Interviewer: A proline at the start of a helix sits in the middle of this site, on a DNA-binding MarR family transcriptional regulator from Actinomycetes.

The target sequence is: MCQAVWSTTVSTSEPPRVPPAGSAFLLTQLGTHAASAFAERIARLDLTPPQTGLLRVVASEPGRSQQALAQQLGTPPTRLVALVDGLEERGLLERRRNPGDRRLHAVHLGPAGEKLMGEIRDVAREHDDAVLAPLDDDERARLRELLGKLADAHGLTPGVHPGYRHLGAPDAKGAPGDQAS

The starting minibinder is: SILKTIVEELRRAAEKATTLEEFEAIARALIRALLILEAQMDEAEERYERARARGDRREEREAEEELRELSDIIDDALMLLFDAKDAIKRLQ

In silico complex, binder last:
Amino acid sequence: MCQAVWSTTVSTSEPPRVPPAGSAFLLTQLGTHAASAFAERIARLDLTPPQTGLLRVVASEPGRSQQALAQQLGTPPTRLVALVDGLEERGLLERRRNPGDRRLHAVHLGPAGEKLMGEIRDVAREHDDAVLAPLDDDERARLRELLGKLADAHGLTPGVHPGYRHLGAPDAKGAPGDQAS
Amino acid sequence: SILKTIVEELRRAAEKATTLEEFEAIARALIRALLILEAQMDEAEERYERARARGDRREEREAEEELRELSDIIDDALMLLFDAKDAIKRLQ
Repeated sequence: MCQAVWSTTVSTSEPPRVPPAGSAFLLTQLGTHAASAFAERIARLDLTPPQTGLLRVVASEPGRSQQALAQQLGTPPTRLVALVDGLEERGLLERRRNPGDRRLHAVHLGPAGEKLMGEIRDVAREHDDAVLAPLDDDERARLRELLGKLADAHGLTPGVHPGYRHLGAPDAKGAPGDQAS
Repeated sequence: SILKTIVEELRRAAEKATTLEEFEAIARALIRALLILEAQMDEAEERYERARARGDRREEREAEEELRELSDIIDDALMLLFDAKDAIKRLQ
């Protein structure tokens, strides 16, 4: 709907009135804003959000196979291979042969990746503080609790950006219901 | 399946390969096979979801079995691709 249609239905001397935004709409606005701000902050480390997300998952669960990581992140295996290749060239990730199953490669942080995780946590802290600056400590704690409750109810994976799941290949191992997002 | 056969042929080629050019060709072929496998995974997932929505349990099970088979072939192809890339690094 264009601005002209809006103007013909509202008072001429004031901006158009918009109904109070519902909480779900505010979550969308804030989520989009926060995602853009994080991308700008993490770029200081020469990282993109997808690269950062992969590093964080590997740091949390080292030794996962590339296909398992692709499923967890909701991205096609070929795109995951490209992400891993780029980070491995920088020494941030390592692929190791799984001694128990020749068909599986275990993905681990490399030594530079171990060091970089501290800087990523610092950037994440700065980001969180900037986004939540208007809130005091009690409000921040309550908000985290409420957001965690909502995330759990909707089956969101903690610490994993939901866009990976939406953009990725189908998850064969959990095919029933994995396409909910 | 045809893609399983292709990946097995690429495994055999990798076992015989000795030159940089051979491993580069194998890696390229594996990437192409993976792209086709990914498309087939998408199609099988769509069939799975439609079968679930209709309550067609037989088709649902058939699609799920295809997804598992495709996943196994993808695991094999990814491992071979890693081995080929490792060989390329050694030969450069």

How do they meet?

Designer: Binder helix 2 places E38 against that proline, target P77, and its neighbor T78. Binder helix 3 lays I74 and L78 over target Q67 and P77, then runs past target H105 and several arginines. All structures and binding effects here are computed estimates, untested by experiment.

Interviewer: What does M41Y+E45K do?

Designer: Predicted binding is about the same, so the baseline stays. Neither original helix 2 residue has a steady target contact. Y41 adds a hydrogen bond to target Q71 and the pose shifts, with no net benefit, while K45 stays unengaged.

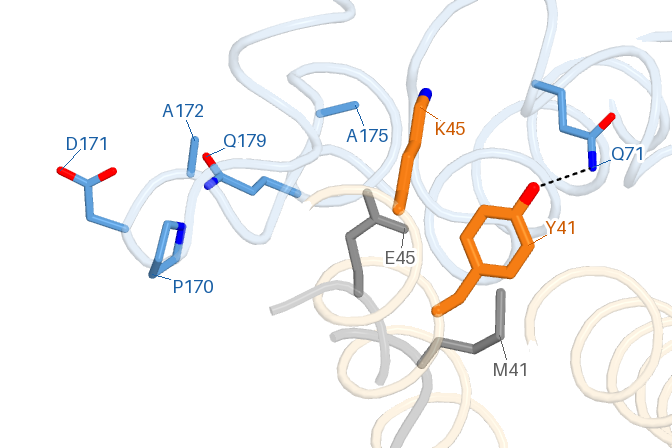
M41Y+E45K, with old side chains gray, new ones orange, and target residues, including Q71, blue. Throughout, dashed lines are the polar contacts of just the one model drawn; the text counts only contacts that most of the models share.

Interviewer: And D75L+K89Q?

Designer: That is a predicted loss. On helix 3, D75 hydrogen-bonds to target Q67 and K89 forms a salt bridge with target E88. The variant cannot be placed reliably, and losing either polar interaction could be responsible.

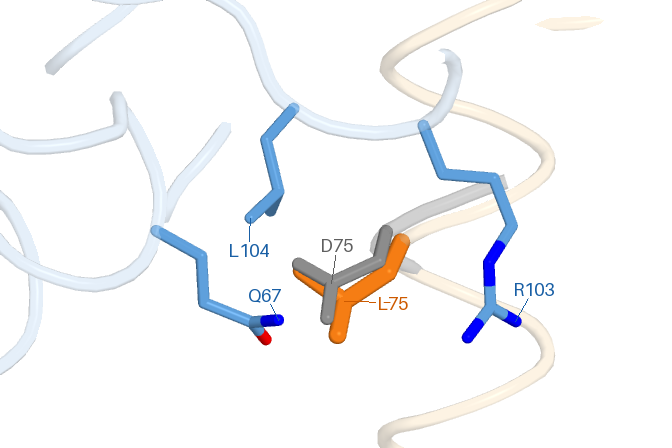
D75L overlaid on the baseline pose, with target Q67, R103 and L104.

Interviewer: What about R11K+F82T?

Designer: Predicted binding is stronger, and this becomes the baseline. On helix 3, F82 rests against target R95 and H105, whereas T82 touches only H105. Position 11, on helix 1, has no steady contact either way. A small polar residue may suit this polar patch, but the edits aren't separated.

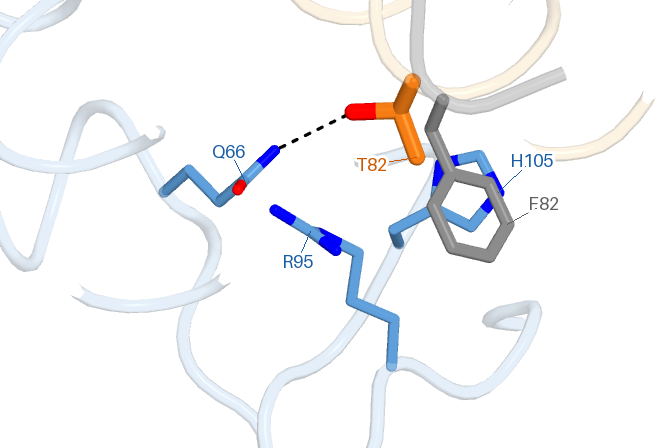
F82T with target Q66, R95 and H105.

Interviewer: How does L78M fare?

Designer: It brings a large predicted loss. Binder L78 sits against target Q67 and P77, and with methionine no dependable pose emerges. Both are hydrophobic, so leucine's shorter, branched shape probably matters.

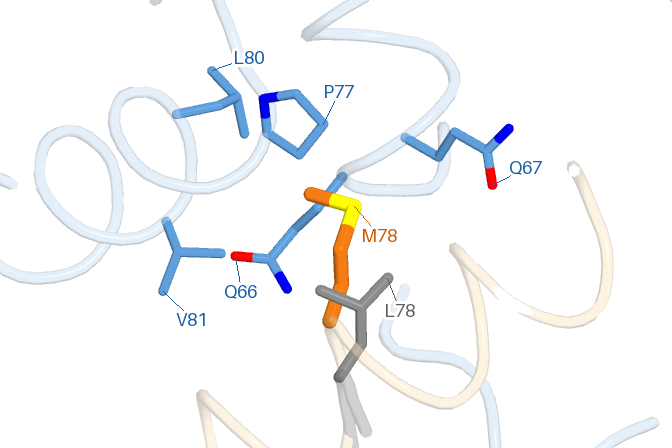
L78M with target Q66, Q67, P77, L80 and V81.

Interviewer: And L34H+D86E?

Designer: This is expected to be a much weaker binder, with an uncertain placement. L34, on helix 2, leans on target T78, while D86, on helix 3, has no steady partner. The more polar histidine may spoil that packing, though D86E could contribute.

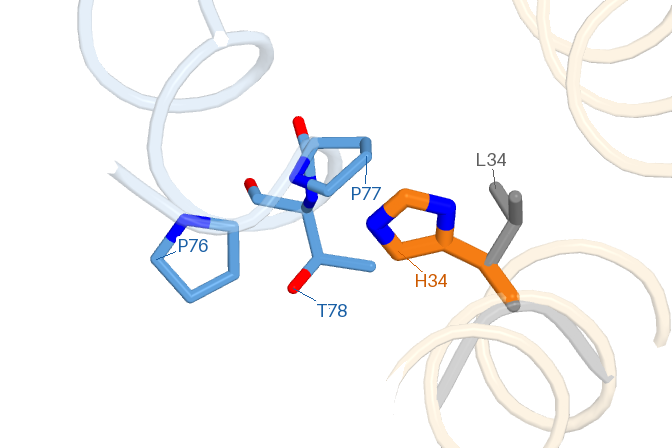
L34H overlaid on the baseline pose, with target P76, P77 and T78.

Interviewer: What happens with L78R?

Designer: Predicted binding is far weaker, and the model settles on no clear arrangement. Arginine puts a long, charged side chain where leucine covers target Q67 and P77, and burying that charge is probably costly.

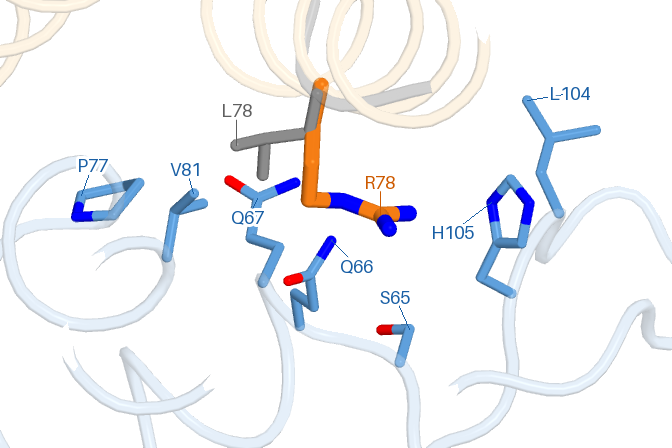
L78R overlaid on the baseline pose, with target residues including Q66, Q67 and P77.

Interviewer: How about E38L+L81F?

Designer: The predicted loss is large, leaving no trustworthy pose. Binder E38 lies along target P76, P77 and T78, hydrogen-bonding to the threonine's backbone and side chain. Leucine cannot make those bonds. However, L81, on helix 3, only grazes target V81, and a bulkier ring there might also interfere.

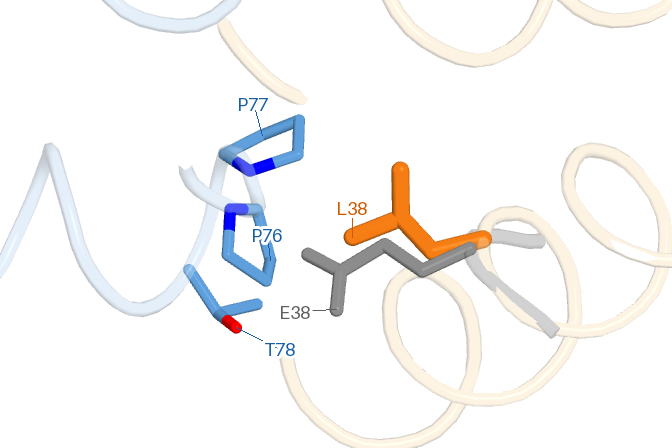
E38L overlaid on the baseline pose, with target P76, P77 and T78.

Interviewer: And E38N alone?

Designer: It is expected to be a far weaker binder, and its position is unresolved. Asparagine is polar but shorter and uncharged, which suggests that the bonds to target T78 need glutamate's reach, its charge, or both.

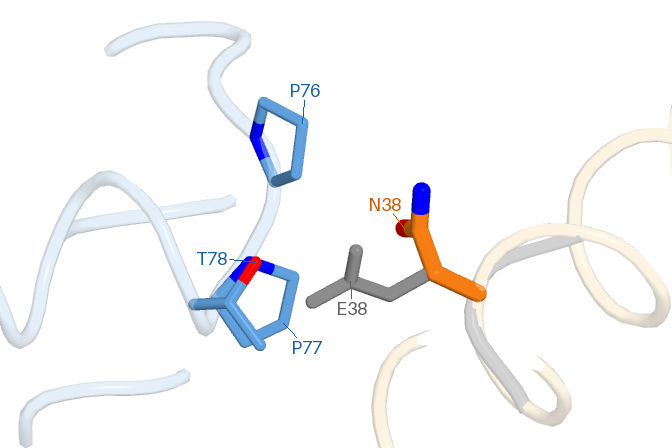
E38N overlaid on the baseline pose, with target P76, P77 and T78.

Interviewer: What does I74Y+K89R give?

Designer: Much weaker predicted binding, without a reliable pose. Binder I74 fits against target Q67 and P77, where tyrosine may be too bulky. Binder K89 has no steady contact in this baseline, making I74Y the likelier cause, though it isn't isolated.

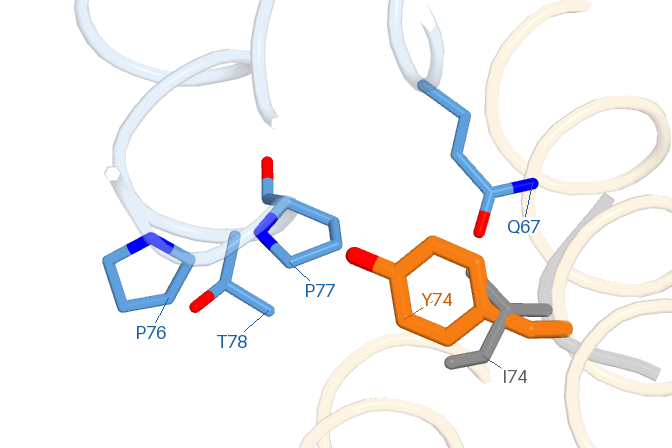
I74Y overlaid on the baseline pose, with target Q67, P76, P77 and T78.

Interviewer: And L35Q+Y48R?

Designer: That is a predicted gain, and both helix 2 edits join the baseline. L35 presses on target T78, whereas Q35 only brushes it, and position 48 has no steady contact before or after. The contacts don't explain this result.

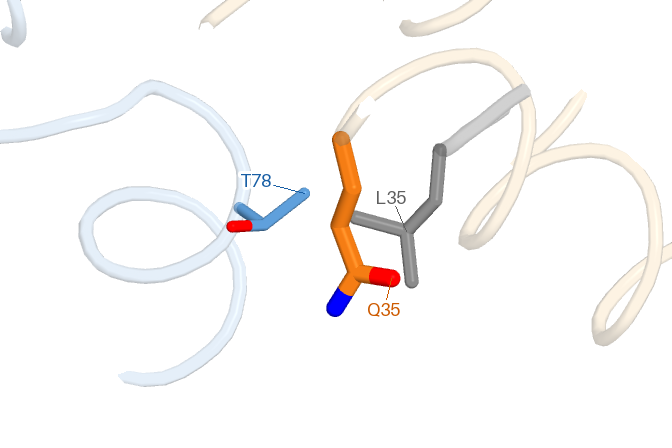
L35Q with target T78.

Interviewer: What about M79N?

Designer: Predicted binding is far stronger, so the edit is carried forward. On helix 3, M79 touches target L104. N79 keeps that contact, adds packing against target H105 and hydrogen-bonds to its backbone. The short amide plausibly anchors the helix in a way methionine cannot.

The pose also shifts. Binder S71 loses its backbone hydrogen bond to target Q67, while binder D75 trades its bond to Q67 for packing and leaves target L104. Binder K11 ends up near the like charge of target R103.

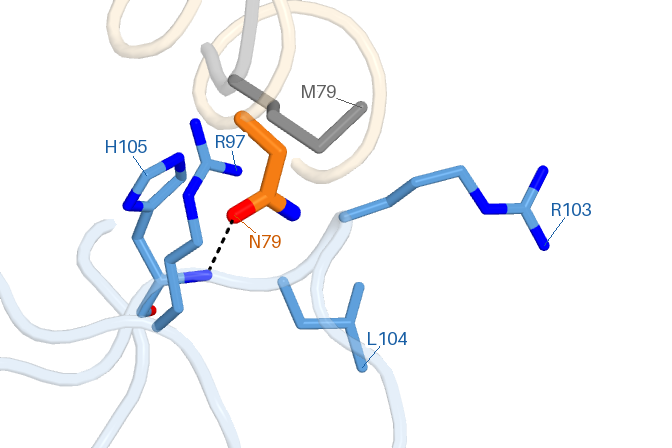
M79N with target R97, R103, L104 and H105.

Interviewer: How does S71H+I74W compare?

Designer: It gives a large predicted loss and no convincing placement. On helix 3, S71 hydrogen-bonds to target Q67 and Q71, and I74 meets target Q67 and P77. Both replacements are larger, so either could crowd the interface.

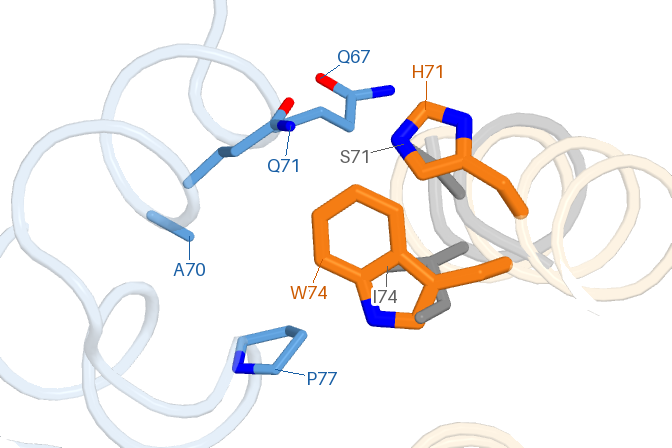
S71H+I74W overlaid on the baseline pose, with target Q67, A70, Q71 and P77.

Interviewer: And L78M on the current baseline?

Designer: Predicted binding is again far weaker. Methionine keeps leucine's contacts with target Q66, Q67 and P77 and also reaches target L80 and V81. But the pose shifts: binder I31 now touches target T78, while binder E38 loses its packing and hydrogen bonds there. The extra contact seems to cost a more valuable anchor.

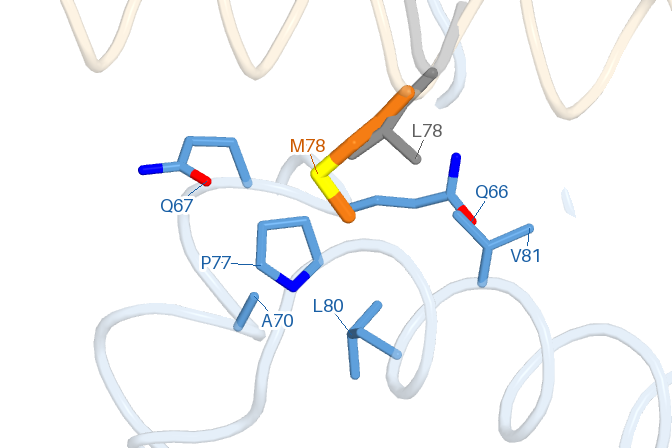
L78M with target Q66, Q67, A70, P77, L80 and V81.

Interviewer: What does R12E do?

Designer: It leaves predicted binding essentially unchanged and isn't kept. Neither residue at this helix 1 position steadily contacts the target, which probably explains why reversing the charge matters so little.

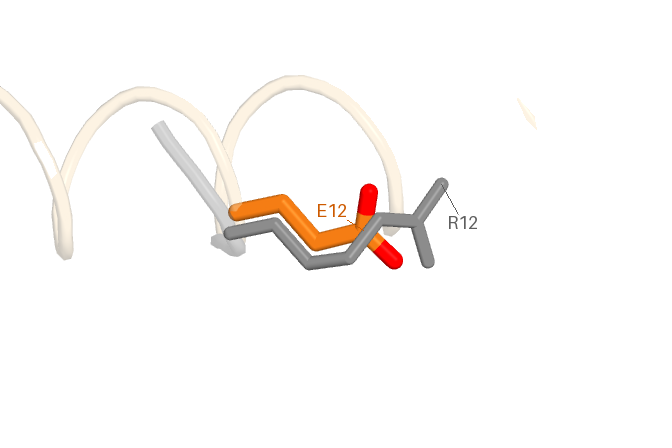
R12E, with no target residue near enough to be drawn.

Interviewer: And E38M+E49D?

Designer: This variant is expected to be a much weaker binder, with no well-defined pose. Methionine cannot replace glutamate's hydrogen bonds to target T78, consistent with the other edits at binder position 38. E49, also on helix 2, has no steady contact, though its edit may play a part.

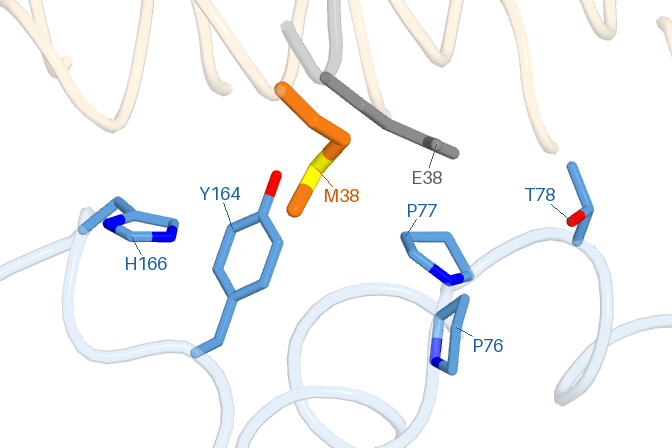
E38M overlaid for comparison of side chains, with target P76, P77, T78, Y164 and H166.

Interviewer: Which design comes out best overall?

Designer: The one carrying R11K+L35Q+Y48R+M79N+F82T. Its predicted binding is far stronger than the start's, and its interface is modeled with confidence.

Its sequence is: SILKTIVEELKRAAEKATTLEEFEAIARALIRALQILEAQMDEAEERRERARARGDRREEREAEEELRELSDIIDDALNLLTDAKDAIKRLQ

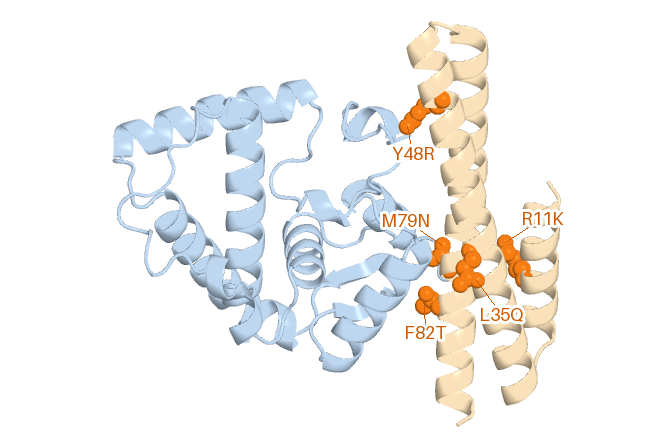
The final complex, with the target pale blue, the binder pale orange, and side chains that differ from the start as orange spheres.

Interviewer: So what does this target want from a binder?

Designer: The predictions favor a close fit around target P77. That means glutamate at binder position 38, bonding to target T78, and leucine at binder position 78. They also favor keeping binder L34, S71, I74 and D75, although that evidence comes from paired edits.

Beside target H105, they favor small polar side chains: clearly asparagine at binder position 79, and possibly threonine at 82, which in the final model hydrogen-bonds to target Q66. Binder D83 and K85 form salt bridges with target R97 and D85 respectively, but no variant probes them.

The predictions argue against longer, aromatic or charged replacements for the branched hydrophobic residues over the proline, and against extra packing that pulls binder E38 away from target T78.